The target is a bacterial helix-turn-helix transcriptional regulator, possibly just one domain of it. The site covered by this antibody Fv combines helices rich in lysine and arginine with neighbouring strands and a loop carrying valine and proline.

Target sequence: MAKIKASSHEKNFDESEHNAQGRDMANCPVTTAINVIGGKWKVIILYQLRGQTLRFGELKRVIPKITQKMLTQQLRELEKDKLVKRVVYAEVPPKVEYTSTELAEKLNPALDLLCAWGSEYEKAHQSE

Starting antibody: VH: QITLKESGPTLVKPTQTLTLTCTVSGFSLTDDEVHWIRQPPGKALEWLGVIWEDDDKDYNAAFMSRLTITKDNSKNQVVLTMNNMDPVDTATYYCARADDDTGTLFYWGQGTLVTVSS VL: DIQMTQSPSSLSASVGDRVTITCKASQDISYRLAWYQQKPGKAPKLLIYDASIRFTGVPDRFSGSGYGTDFTFTISSLQPEDIATYFCQQGHSPRLTFGQGTKLEIK

Predicted starting complex, target first:
Amino acid sequence: MAKIKASSHEKNFDESEHNAQGRDMANCPVTTAINVIGGKWKVIILYQLRGQTLRFGELKRVIPKITQKMLTQQLRELEKDKLVKRVVYAEVPPKVEYTSTELAEKLNPALDLLCAWGSEYEKAHQSE
Amino acid sequence: QITLKESGPTLVKPTQTLTLTCTVSGFSLTDDEVHWIRQPPGKALEWLGVIWEDDDKDYNAAFMSRLTITKDNSKNQVVLTMNNMDPVDTATYYCARADDDTGTLFYWGQGTLVTVSS
Amino acid sequence: DIQMTQSPSSLSASVGDRVTITCKASQDISYRLAWYQQKPGKAPKLLIYDASIRFTGVPDRFSGSGYGTDFTFTISSLQPEDIATYFCQQGHSPRLTFGQGTKLEIK
Repeated sequence: MAKIKASSHEKNFDESEHNAQGRDMANCPVTTAINVIGGKWKVIILYQLRGQTLRFGELKRVIPKITQKMLTQQLRELEKDKLVKRVVYAEVPPKVEYTSTELAEKLNPALDLLCAWGSEYEKAHQSE
Repeated sequence: QITLKESGPTLVKPTQTLTLTCTVSGFSLTDDEVHWIRQPPGKALEWLGVIWEDDDKDYNAAFMSRLTITKDNSKNQVVLTMNNMDPVDTATYYCARADDDTGTLFYWGQGTLVTVSS
Repeated sequence: DIQMTQSPSSLSASVGDRVTITCKASQDISYRLAWYQQKPGKAPKLLIYDASIRFTGVPDRFSGSGYGTDFTFTISSLQPEDIATYFCQQGHSPRLTFGQGTKLEIK
């Protein structure tokens, strides 16, 4: 389980606020994570890239209902944020592959837990 | 292999509507987009618009009021319709397909020259 | 829309010369720029994509560089068959835009 930086010290949190109500999470590192990988598609893309390299068309096929325009935008943002690496092989037509970076791979345990939780959520709502 | 081919009239009178068809082969219109580009004689290329695999469209603002792009996925055809043609619209019209993420136009039709004159 | 300003508009050079053409984008387009060669009566032919990658079969005298807004296309030693018009194209926005072109002539 990834460790939150709380153990290194809460210099960004007032000790009285922390002890009183466990409260102000405005600058919590989970907020950073949500700002970077939040939204409908980025977590799904990163999940599909776990332990594998995929081309654009392969990625589109394994993510239902994503459009070409949206996948392009999401991959460009992930590349800018250094979570995805784009590798181009000069062929005809060009071969373009996407892989997770080392930083993105540190999310893999969390992605696995999100997947497991999603399964539990679906089971809890199937009786309807 | 991937090919695109433009077809339609080569001579149109002013005020008439131009209809051009791009017939594609080697890929599915349910997977990939098609762009329309034109080039007046001796002048720069002008992007006209794109129709996406999900039927969404983007148009060049300068042509938006008189330009429509449609497609028939089962016939592998993309259709450009441009109303109220003027002699300044005389150009070679191309359909083309970009590479996935790059936006580079790897695949061009041969083009068709459309002359607008009385 | 992203405007592409290409210069010069025309260029005359001798065989063997180094030729340089520039494109400037009105906003950051990363590396998403392509260069095309067009001969009269023909569709454009792709030379360079992603700013610097030569398309297959393109002679190595053709090269490109740049990132962000400023891009350069170079012919290291001009050949007679290189007489053409050259265009840049940004692919960063789905609303594609082109430079106005550079007519290249020998001598």

All structures and binding outcomes here are computed predictions, not measurements. H: and L: mark the antibody's heavy and light chains, while target residues have no prefix. Numbering is sequential along each chain.

## H:Asp101Arg

What does reversing a charge in CDR-H3 do? With H:Asp101Arg, predicted binding is reduced, so the starting design stays. The aspartate hydrogen-bonds to the target's Tyr98. Arginine cannot be placed reliably, but a long, positive side chain plausibly sits poorly near Arg76 and Arg86.

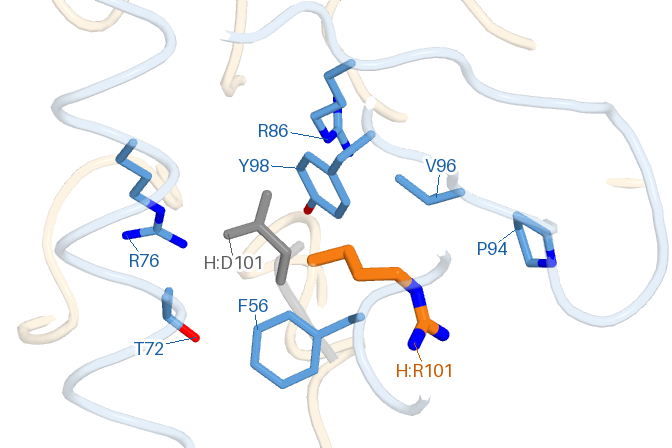
H:Asp101Arg near Arg76, Arg86 and Tyr98, with the old side chain gray, the new one orange and target residues blue. The close-ups each come from a single predicted structure, whose polar contacts are dashed; the text follows the consensus of the predictions, so the two can differ.

## L:Asp50Trp

Can an aromatic ring replace an acid in CDR-L2? L:Asp50Trp brings a large predicted loss and is dropped. The aspartate forms a salt bridge with Arg86, which tryptophan cannot do. Bulk may add to the cost, though the ring's position is uncertain.

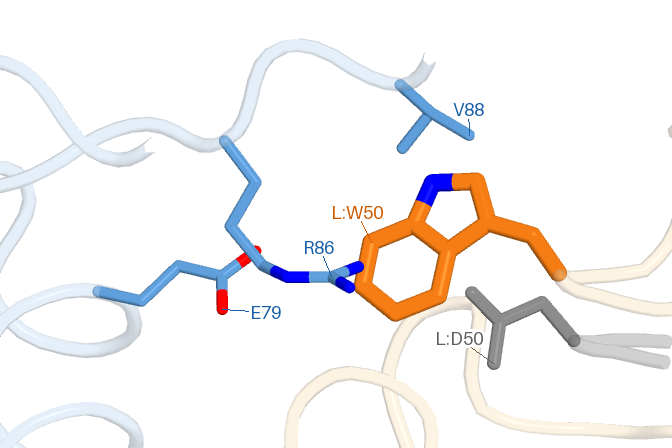
L:Asp50Trp beside Glu79, Arg86 and Val88.

## H:Glu33Ser

What happens when a CDR-H1 side chain shrinks? H:Glu33Ser is predicted to stabilize the complex and gives the best design so far. Glutamate hydrogen-bonds to Gln68, whereas serine only grazes it. Elsewhere, H:Asp100 gains a backbone hydrogen bond with Thr72, and L:Arg32 no longer sits close to the similarly charged Arg86. The benefit may therefore come from the interface settling differently.

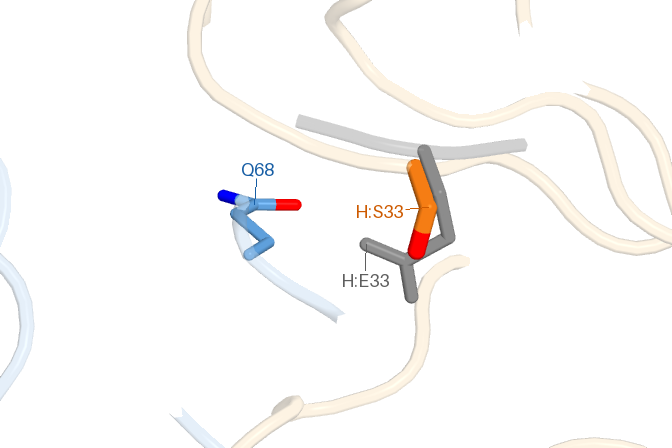
H:Glu33Ser next to Gln68.

## L:His92Glu

Does an acid suit CDR-L3, near the target's Arg76? L:His92Glu leaves predicted binding essentially unchanged and is not kept. Both residues make a backbone hydrogen bond with Arg76, and the new charge finds no salt bridge in this model.

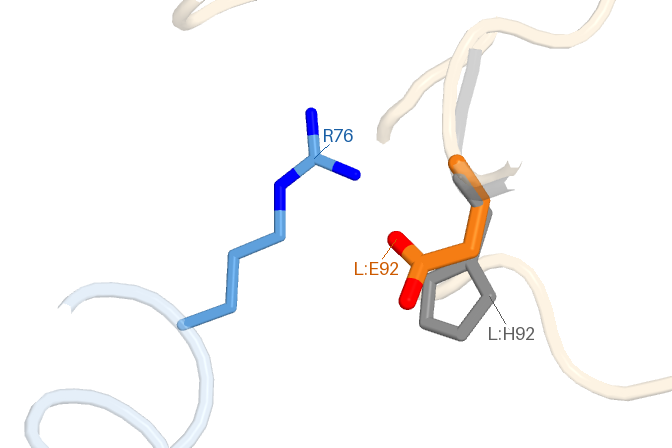
L:His92Glu beside Arg76.

## L:Pro94Phe

How does a larger hydrophobic residue fare in CDR-L3? The modelled interaction gets stronger with L:Pro94Phe, which is carried forward alongside H:Glu33Ser. Proline scarcely reaches Lys69, while phenylalanine lies against Lys69, Thr72 and Gln73. Even polar residues have hydrocarbon portions, and covering them probably explains the gain.

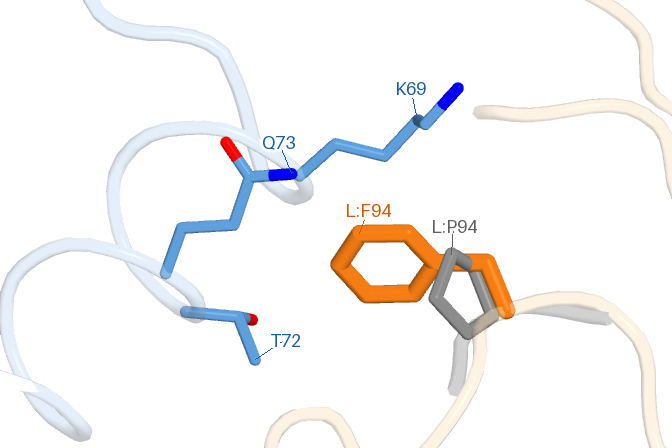
L:Pro94Phe with Lys69, Thr72 and Gln73.

## H:Glu53Asp

Does the length of this CDR-H2 acid matter? Predicted binding is about the same with H:Glu53Asp, so glutamate stays. Aspartate gives up packing against Lys60 but preserves the salt bridge to it and the hydrogen bond to Gln68's backbone. New contacts elsewhere, including a salt bridge from H:Asp99 to Arg86, bring no net advantage.

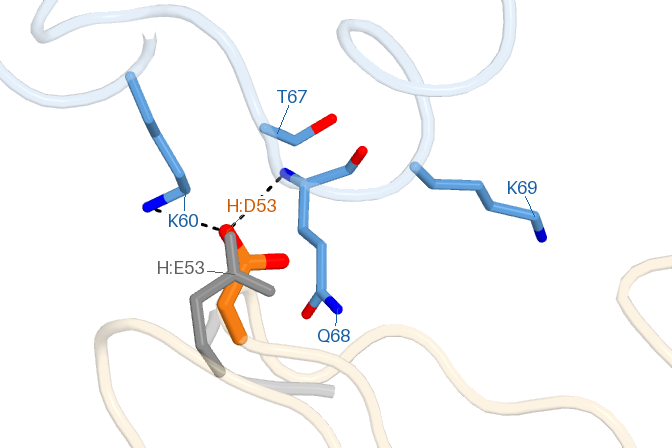
H:Glu53Asp among Lys60, Thr67, Gln68 and Lys69.

## H:Asp31Asn

What if CDR-H1 loses a negative charge? H:Asp31Asn makes no clear difference to predicted binding and is set aside. Either residue only brushes Gln68, so there seems to be little at stake.

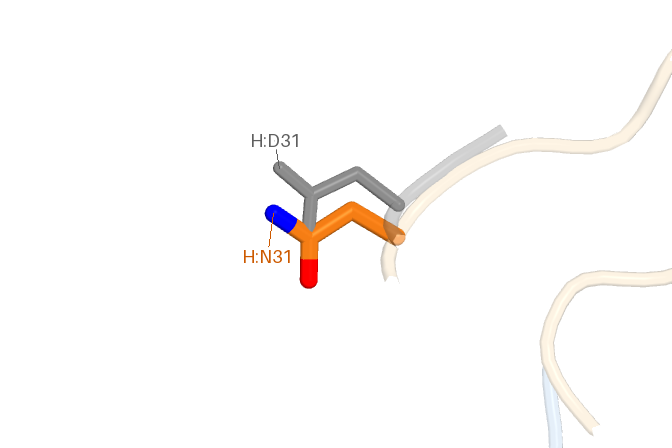
H:Asp31Asn, with no target residue near enough to show.

## L:Thr56Val

Is a methyl preferable to a hydroxyl in CDR-L2? With L:Thr56Val, the modelled interaction holds steady, and threonine remains. The similarly shaped valine keeps the contact with Val92 and adds one with Glu91, apparently of little value.

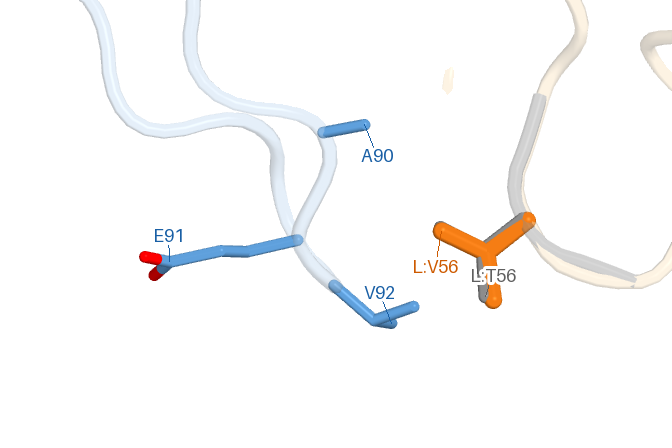
L:Thr56Val beside Ala90, Glu91 and Val92.

## H:Asp100Asn

Does this CDR-H3 position need its charge? H:Asp100Asn leaves predicted binding roughly level and is not adopted. Asparagine retains the packing against Phe56, the hydrogen bond to Gln68 and the backbone hydrogen bond with Thr72. Several surrounding contacts shift, but shape and hydrogen bonding seem to count for more here than charge.

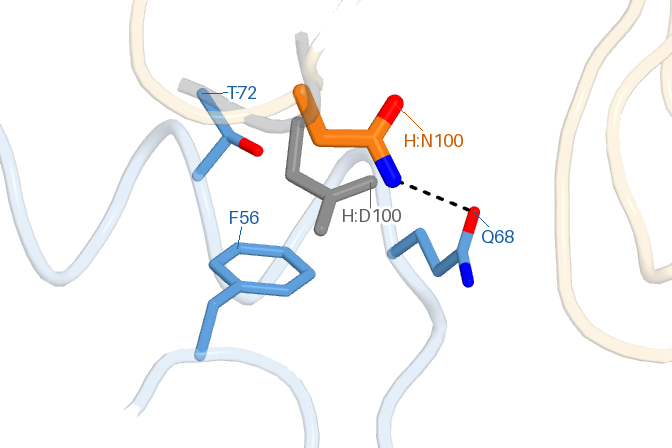
H:Asp100Asn near Phe56, Gln68 and Thr72, with the old binder overlaid on the new pose.

## L:Thr56Asn

How does an amide fare against the target's loop? L:Thr56Asn yields neither a clear predicted gain nor a loss, so threonine stays. Asparagine also rests against Val92, and nearby L:Phe55 picks up Pro94. Together with the valine variant, this suggests a tolerant position.

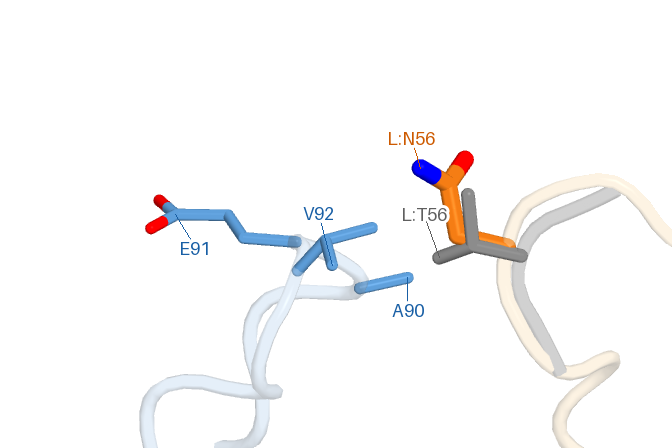
L:Thr56Asn alongside Ala90, Glu91 and Val92.

## L:Tyr31Glu

Can an acid stand in for the CDR-L1 tyrosine? L:Tyr31Glu is predicted to destabilize the complex and is discarded. Tyrosine hydrogen-bonds to Glu79 and lies against both Glu79 and Arg86. Glutamate gains a salt bridge to Arg86 but puts its negative charge beside Glu79. That repulsion and the lost tyrosine contacts probably outweigh the new pairing.

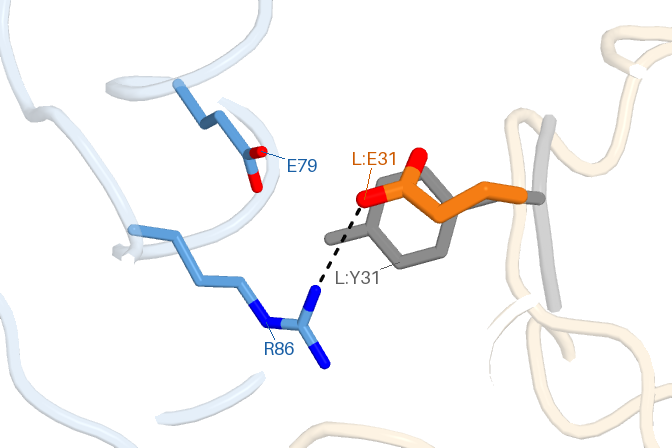
L:Tyr31Glu with Glu79 and Arg86.

## L:His92Glu with L:Phe94 present

Does L:His92Glu behave differently now that phenylalanine is nearby? Predicted binding is again essentially unchanged, and histidine stays. This time glutamate adds a salt bridge with Arg76 to the backbone hydrogen bond. The cost of drawing both charges away from water may cancel their attraction.

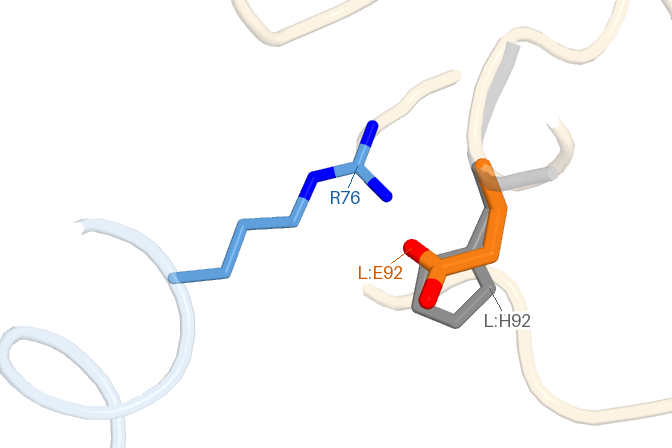
L:His92Glu next to Arg76.

## L:Phe94Ile

Will a branched hydrophobic residue serve in place of the ring? Predicted binding is weaker with L:Phe94Ile, so phenylalanine is retained. Isoleucine still meets Lys69 but loses the packing against Thr72 and Gln73. Like proline, it seems to cover too little of the helix.

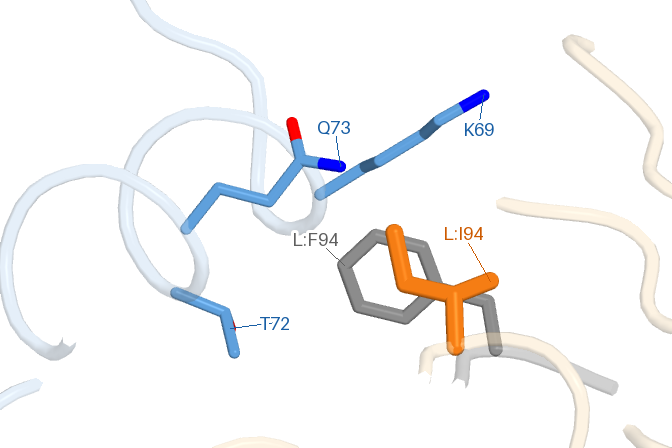
L:Phe94Ile near Lys69, Thr72 and Gln73.

## H:Asp99Ser

What comes of trading a CDR-H3 acid for a small, neutral residue? With H:Asp99Ser, predicted binding is improved, making this variant the best design so far. Aspartate has only a glancing contact with Arg86, and serine has no consistent target contact. H:Asp101 also loses a salt bridge to Arg76. These contacts do not explain the gain.

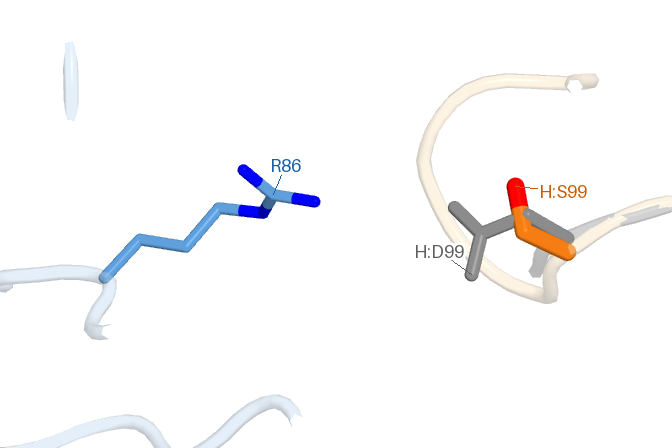
H:Asp99Ser near Arg86.

## L:Arg32Tyr

What happens when a CDR-L1 arginine facing mixed charges turns aromatic? L:Arg32Tyr leaves the modelled interaction about as strong as before and is not kept. Arginine pairs with Glu79 but also lies against the positive Arg76. Tyrosine keeps the packing against Arg76 while removing both attraction and repulsion, which may offset each other.

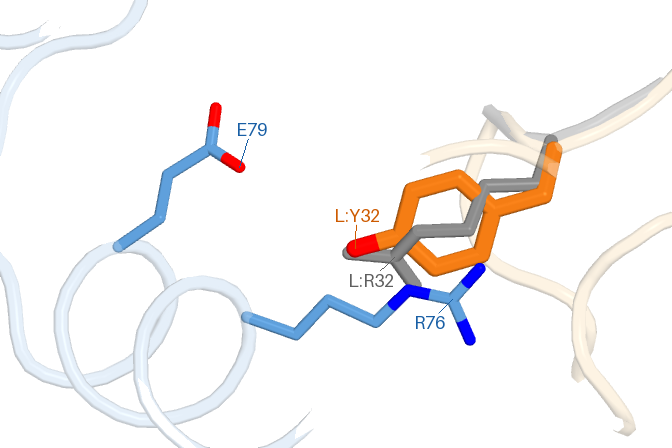
L:Arg32Tyr beside Arg76 and Glu79.

## What this target wants

The best design overall carries H:Glu33Ser/H:Asp99Ser/L:Pro94Phe, and its predicted binding is much stronger than that of the starting antibody.

Final antibody: VH: QITLKESGPTLVKPTQTLTLTCTVSGFSLTDDSVHWIRQPPGKALEWLGVIWEDDDKDYNAAFMSRLTITKDNSKNQVVLTMNNMDPVDTATYYCARASDDTGTLFYWGQGTLVTVSS VL: DIQMTQSPSSLSASVGDRVTITCKASQDISYRLAWYQQKPGKAPKLLIYDASIRFTGVPDRFSGSGYGTDFTFTISSLQPEDIATYFCQQGHSFRLTFGQGTKLEIK

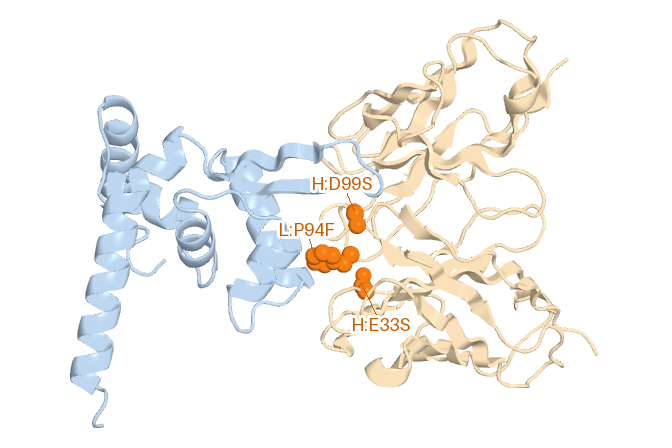
The final complex, with the target pale blue, the antibody pale orange and the substituted side chains as orange spheres.

The predictions favor acids that have well-placed partners. In the confidently modelled final interface, L:Asp50 and H:Asp101 both pair with Arg86, and H:Asp101 also hydrogen-bonds to Tyr98. Either acid at H:53 reaches Lys60. H:Asp56 and H:Asp58 pair with Lys69, although no variant tests them.

They also favor aromatic rings at two places: L:Tyr31 across Glu79 and Arg86, and L:Phe94 against Lys69 and Thr72. Further packing, also untested, comes from H:Trp52 on Gln68 and Lys69, and from H:Phe106, L:Tyr49 and L:Phe55 around Pro94. Small, neutral serine is preferred to the original acids at H:33 and H:99, while H:31, H:100, L:32, L:56 and L:92 tolerate the substitutions tried.

The models argue against arginine at H:101, tryptophan at L:50, an acid at L:31 beside Glu79, and proline or isoleucine at L:94. Although this site is rich in positive charge, an extra acid or salt bridge does not by itself bring a predicted gain.